# A helical minibinder against phosphoheptose isomerase

A lone tryptophan on a strand marked one edge of the binding site on bacterial phosphoheptose isomerase. Beside it ran a loop bearing two asparagines, and beyond that lay a helix with valine, alanine and serine on its surface.

Target sequence: MDHLDGSAQAYFKRLEVVLASLDYQSFDNAVALVAQAQEDGKQIITLGNGGSSLTALHFITDWNKSIYLSTKRPFRGRTLVDNVGLTFAYANDVSFQDVFVEQLKNILNEGDLVIAISGSGNSENVLRAVRYANDHGAVTLGLCGYGGGTLMQIAQHVVWVNVNDMQLSEDIHSMFGHVVMQTLCFATTQEWSGRAQRRSAAGELNPNRTSAETGWPS

The starting minibinder, 67 residues long: MPLSPRARAARRRGRAIIRSVVEDILSGGDDDDVAARIRALLDEFADDPDMARAVETLRRILAVLES

Modelled complex:
């Protein structure tokens, strides 16, 4: 029993504990970074390996469409995981460790937001990208798990899922993407601006931002 | 703004405590025993402003164990 945690119910019980353990100020700060990058007309660039590459892609799919349609303002989302040919070209011609950083060298501008996703926090291709972004005036956000790894030490901001479990970490990283989308879309829909408990007392993104001034339909 | 050395040490201590508590729960620790441990930690740090984030987190974990 104690060594067998394979049931769905046991998994979700562990997820409840992980959710309770999160530093929600770090989450709110990270959401605010995305909102600020949009406001400033900067790129929002995502990257990761394996399942985290799909998470990085999913963020941009959701954000580019829904935040743009809701806010009527450009959302300049990019992901470094959607051109397989380019990934293989850099892996073959340079190194696998450079597949993300070489892409950043070609598109990164000062002030852009780079979101790097690594459960271990120690994937070399992720770390090289984050170091490059830091050295070239970008804002860096790391989504990590476990003990945070080197990513937690070098990213300017982090969302740390403090659990030694890759799937629970990835679940929370995926949820971050939905939190960003709903928060930025909710800020423009106004359903909550007058009635909702004012998260503005606690959060850096102000849910009281009225959608009548910035959202659809106006 | 950089944290003072005292505040940085408290943040590290709080992280270690939260990690230890979560590991206890996820490794199959008895809910009543873990809850008692959390209550003792809350009593120890109740008036320490440098531990406020850890205290807030411990209260959320306790609420899950007791629900």

All structures and binding effects described here came from computation, and none should be taken as an experimental observation. Each variant was built on, and compared with, the best design so far, called the reference. Mutations always refer to the binder.

## The target's strand and asparagine loop

The first variant combined R19M and I25K in the binder's first helix. R19 had hydrogen-bonded to target N162, N164 and the Y146 backbone, while I25 had rested on target V17. Predicted affinity after these mutations stood below that of the reference. Methionine lay against Y146 and N162 without hydrogen bonds, and lysine still met V17. Either the lost bonds or a charge beside valine could have been responsible.

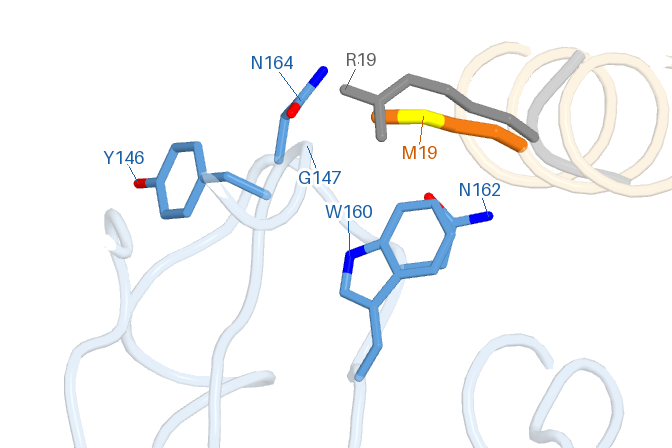
R19M near target Y146, N162 and N164, with the old side chain gray, the new one orange and target residues blue. The close-ups each come from a single predicted structure, whose polar contacts are dashed; the description keeps to bonds found in a majority of the models.

R15L and R19D replaced the arginine lying on target W160 and the one bonded to the asparagine loop. Frankly, this mutant looked like a step backward in the predictions. Leucine kept the W160 contact, but aspartate only grazed target N162, probably being too short to reach arginine's partners.

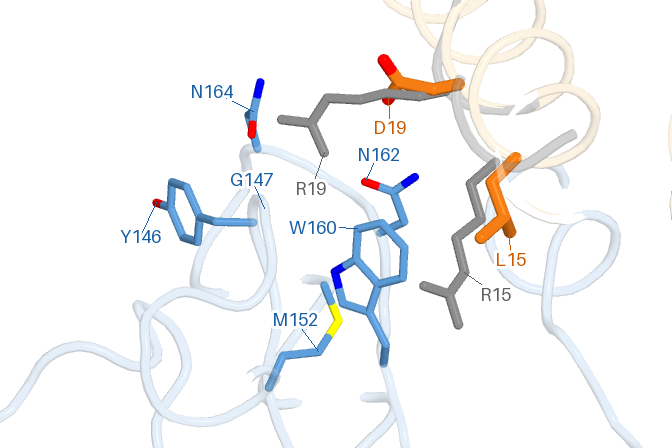
R15L and R19D near target W160, N162 and N164.

R19H changed the same loop contact, while R53Q, in the third helix, replaced an arginine salt-bridged to target D23. If tested, this variant would be expected to come out about level with the reference, and it was not kept. Histidine hydrogen-bonded to target N162 and glutamine to target D23, suggesting that smaller polar groups could stand in for both arginines.

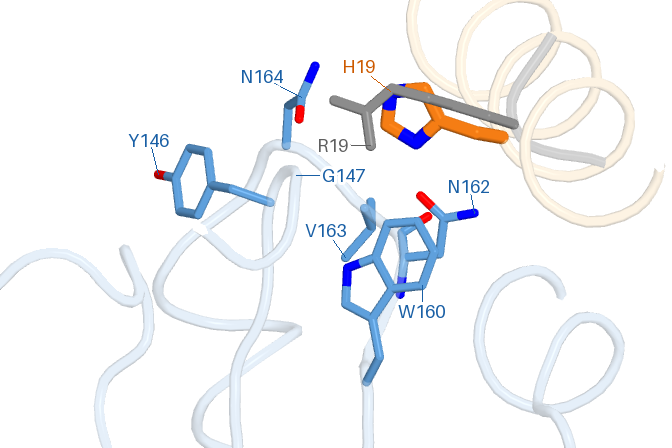
R19H near target N162, V163 and N164.

Next came R15D and E23Q, where R15 had lain on target W160 and E23 had only brushed target N164. The mutations boosted predicted affinity, and this variant became the reference. D15 stayed on W160 and made a backbone hydrogen bond to target N162, Q23 bonded to the N164 backbone, and binder V22 gained contact with target V163. Glutamine can donate a hydrogen bond where glutamate cannot, which may have helped, but neither mutation was tried alone.

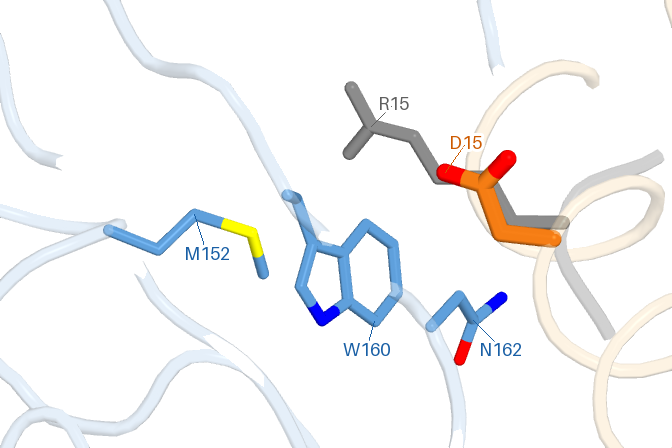
R15D near target M152, W160 and N162.

## Between the target's helix and loop

V22M and I61Y enlarged two hydrophobic residues: V22 had touched target V17 and V163, and I61 had sat against target A20 and S21. Relative to the reference, this variant was predicted to be a far weaker binder. It could not be placed reliably on the target, so crowding remained only a guess.

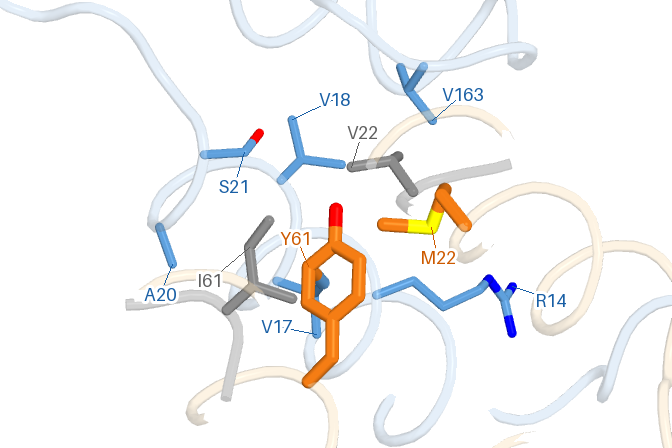
V22M and I61Y with target V17, A20, S21 and V163.

V22M was then paired with R60Y. In the third helix, R60 had hydrogen-bonded to the backbone of target A20 and L22 and leaned on A20 and Y24. Once these mutations were made, the modelled interaction was severely undermined. Methionine reached further, to target V18 and S21, but binder Q23 lost its backbone bond, and tyrosine retained only the A20 contact. The added hydrophobic contact apparently could not repay the missing hydrogen bonds.

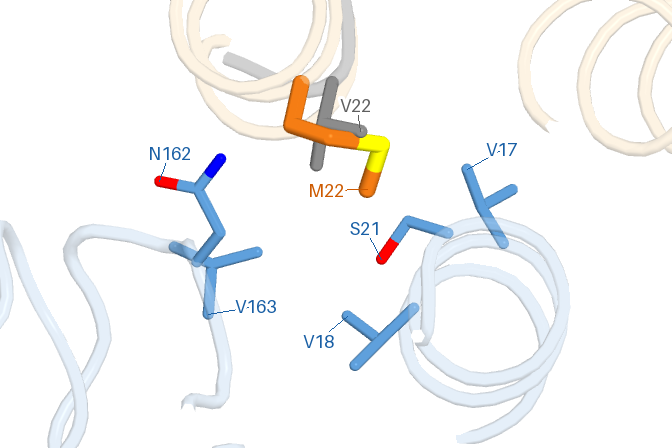
V22M among target V17, V18, S21 and V163.

I18E and L26P both fell in the first helix, where I18 had grazed target S21 and L26 had rested on target R14 and V163. Computed affinity afterward stood far below that of the reference. Glutamate scarcely reached target N162, and proline kept only R14. Proline lacks the backbone NH that a helix uses, so it may have distorted this segment, although the new charge could also have hurt.

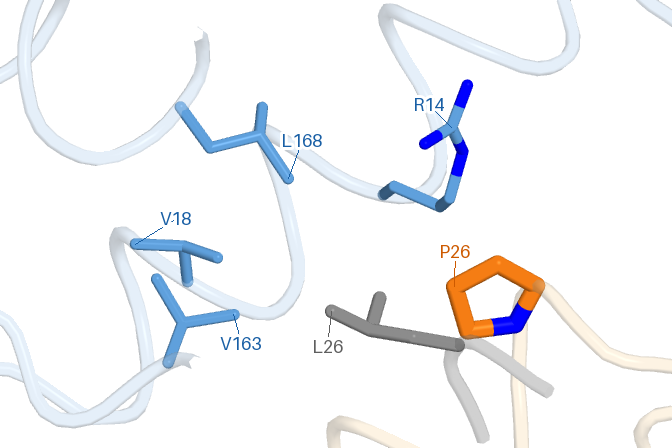
L26P near target R14, V163 and L168.

D15T and I61Q altered the residue on target W160 and the one on target A20 and S21. In plain terms, the modelled mutant looked like a large step backward. Threonine stayed on W160 without the backbone bond to target N162, while glutamine bonded to S21 but left A20. Binder Q23 also lost its backbone bond, so one new polar contact seemed a poor exchange.

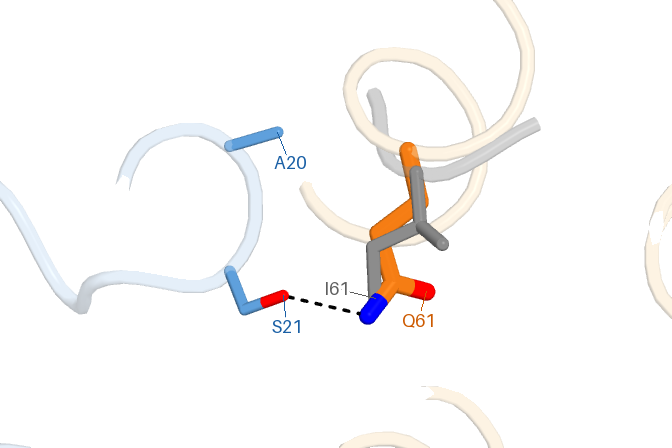
I61Q beside target A20 and S21.

D15K, R19I and V22M changed successive helical turns that had faced target W160, the asparagine loop and V17. In a test, this variant would be expected to finish far behind the reference. Lysine found no stable partner, isoleucine shifted to W160, and methionine met the target helix but left V163. Binder Q23 also let go of target N164, so detachment from the loop was a likely cause.

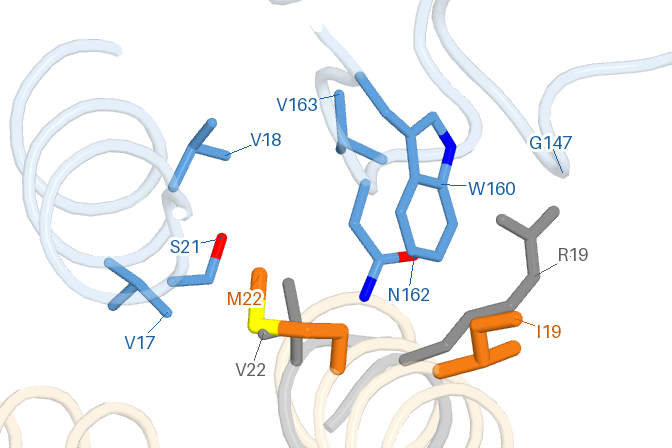
R19I and V22M near target V17, S21, W160 and N162.

R60K and V64I were chemically conservative. R60 had held the target backbone at A20 and L22, and V64 had touched target E16 and V17. The mutations badly compromised predicted affinity. Isoleucine kept both neighbors, but lysine barely reached A20, and binder I61 lost its contacts. Arginine's broad guanidinium group can bridge backbone carbonyls in a way that lysine probably could not match here.

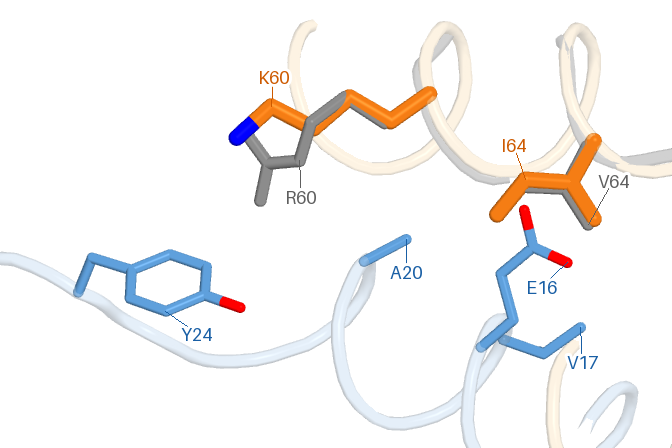
R60K and V64I near target E16, V17, A20 and Y24, with the old binder laid onto the new pose.

R19H returned alongside V22A and S27D. R19 had bonded to target Y146, N162 and N164, V22 had touched target V17 and V163, and S27 had lacked a stable partner. This variant was predicted to be a stronger binder than the reference, and replaced it. Histidine hydrogen-bonded to N162, including its backbone, and lay against V163. Alanine made only light contacts, as did aspartate with target M1 and L4, while binder L26 gained target V18 and L168. A smaller residue 22 may have let the helix settle closer, though the three effects were not separated.

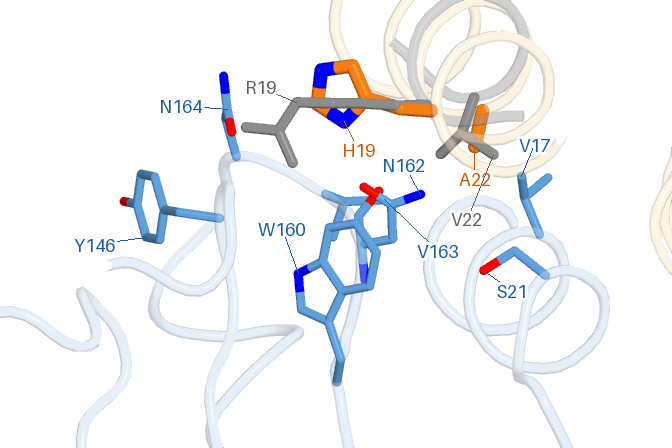
R19H and V22A near target V17, N162 and V163.

## The target's helix and the rim of the site

H19S, I25L and R60P replaced residues that had contacted target N162, V17 and the A20 and L22 backbone, respectively. With these mutations in place, the predicted interaction was greatly weakened. No trustworthy arrangement of the complex emerged to explain it, although proline could neither supply arginine's hydrogen bonds nor fit easily within a helix.

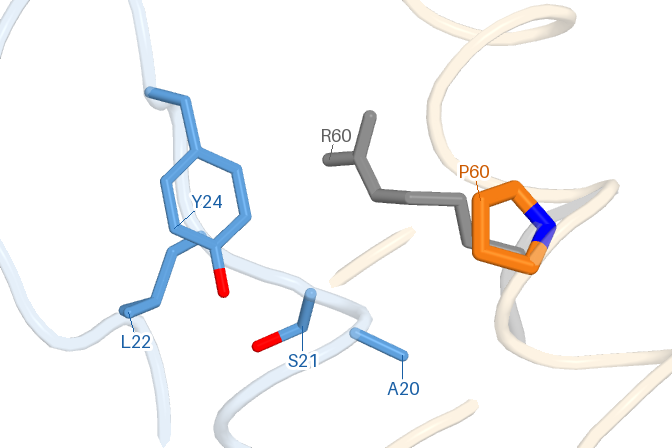
R60P near target A20, L22 and Y24, with the variant laid onto the earlier design's pose.

I18K, G29L and R53K followed. I18 had brushed target S21 and N162, loop residue G29 had made no lasting contact, and R53 had paired with target D23. Predicted affinity fell far below that of the reference. K53 kept its salt bridge, binder R11 lost its own to D23, and neither K18 nor L29 engaged the target. These contacts hardly explained so large a loss; the binder's own fold may have suffered.

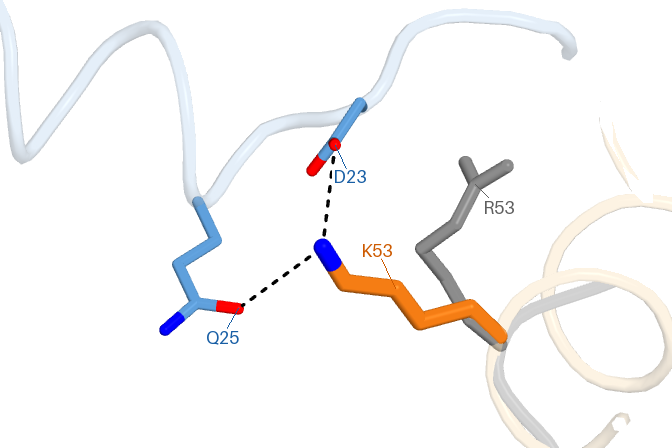
R53K beside target D23 and Q25.

M1G, R11K and I25V changed the binder's free first residue, an arginine paired with target D23, and an isoleucine on target V17. Honestly, the mutant looked like a wash in the predictions, and the reference stayed. Glycine and lysine had no stable partners, while valine kept V17. The R11 salt bridge therefore seemed dispensable.

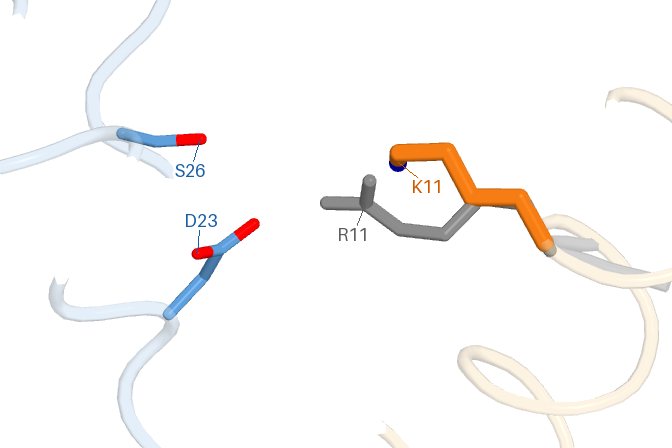
R11K beside target D23 and S26.

D15N and V64S altered residues resting on target W160 and E16, respectively. If tested, this variant would be expected to trail far behind the reference. Asparagine preserved aspartate's contacts, whereas serine only skimmed the target helix. Binder L26 lost target L168, and binder R8, R11 and R12 met the target's C-terminal region. Lost nonpolar contact at position 64 was a plausible cause, as was lost charge at 15.

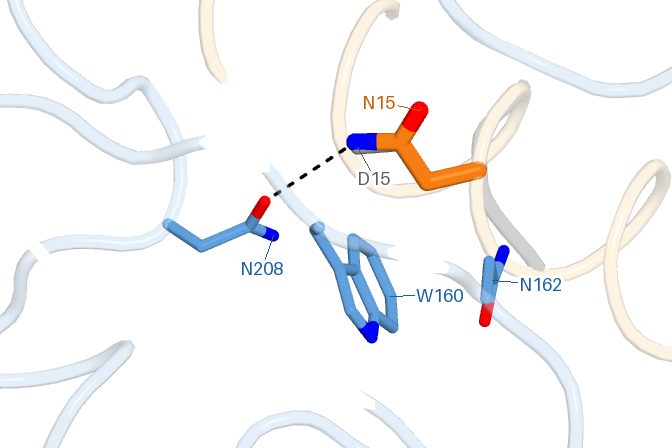
D15N near target W160, N162 and N208, with the old binder laid onto the new pose.

R11K, again replacing a partner of target D23, was combined with D27F, where aspartate had lightly touched target M1 and L4. The mutations sharply reduced computed affinity. Lysine made no lasting contact, phenylalanine grazed target N164, and binder L26 lost target V18. Because R11K had been tolerated earlier, suspicion fell on exchanging a small acid for a bulky ring.

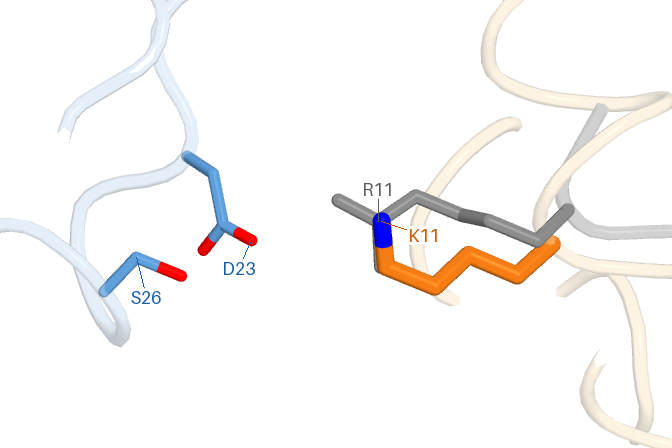
R11K near target D23 and S26.

D27Q and V64L changed that same aspartate and the valine on target E16. Compared with the reference, this variant was a far weaker binder in the predictions. Glutamine had no stable partner, and leucine touched target E16 and V17, while binder L26 and R60 lost their packing against target V18 and A20, respectively. Either the missing charge or the bulkier leucine might have shifted the fit.

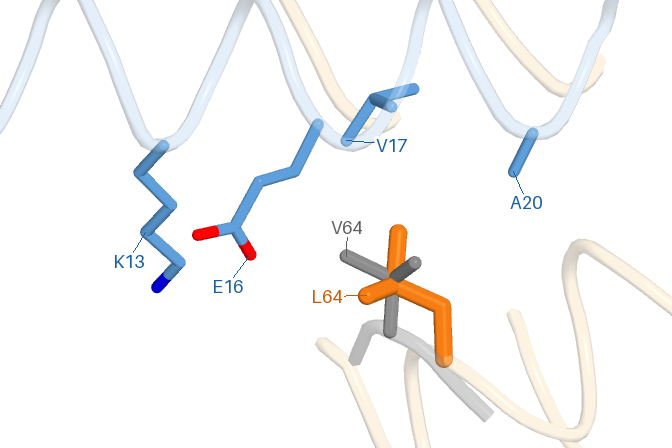
V64L near target K13, E16, V17 and A20.

## The whole interface

The best design carried R15D, R19H, V22A, E23Q and S27D, and was predicted to bind far better than the start.

Its sequence: MPLSPRARAARRRGDAIIHSVAQDILDGGDDDDVAARIRALLDEFADDPDMARAVETLRRILAVLES

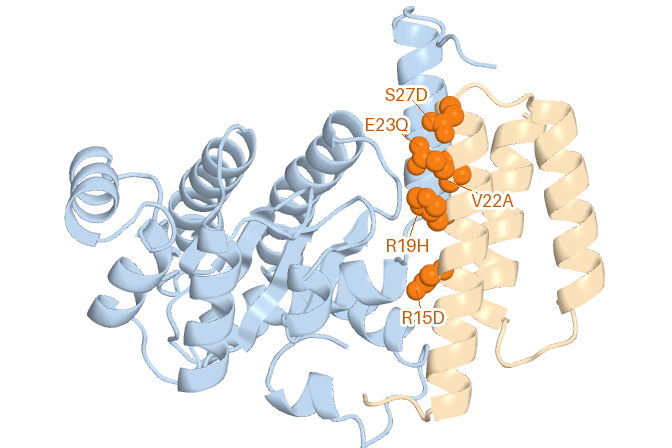
The final complex, with the target pale blue, the binder pale orange and side chains that differ from the start as orange spheres.

Along the target's strand and loop, the predictions favored polar binder residues: aspartate at 15 against W160, histidine at 19 bonded to N162, and glutamine at 23 bonded to the N164 backbone. Over the target's V17, V18, V163 and L168, they favored leucine at binder position 26, with a small alanine at 22 and isoleucine or valine at 25. Aspartate at 27 seemed preferred despite its faint contacts.

In the binder's third helix, the predictions favored arginine at 60 to hold the target backbone, isoleucine at 61 and valine at 64 against the target helix, and a partner for target D23 at 53. Binder R11 appeared optional. The changes to avoid, each seen only in combination, were methionine at 22, charge at 18, proline in either contacting helix, residues at 19 that gave up the loop's hydrogen bonds, and replacement of R60, I61 or V64.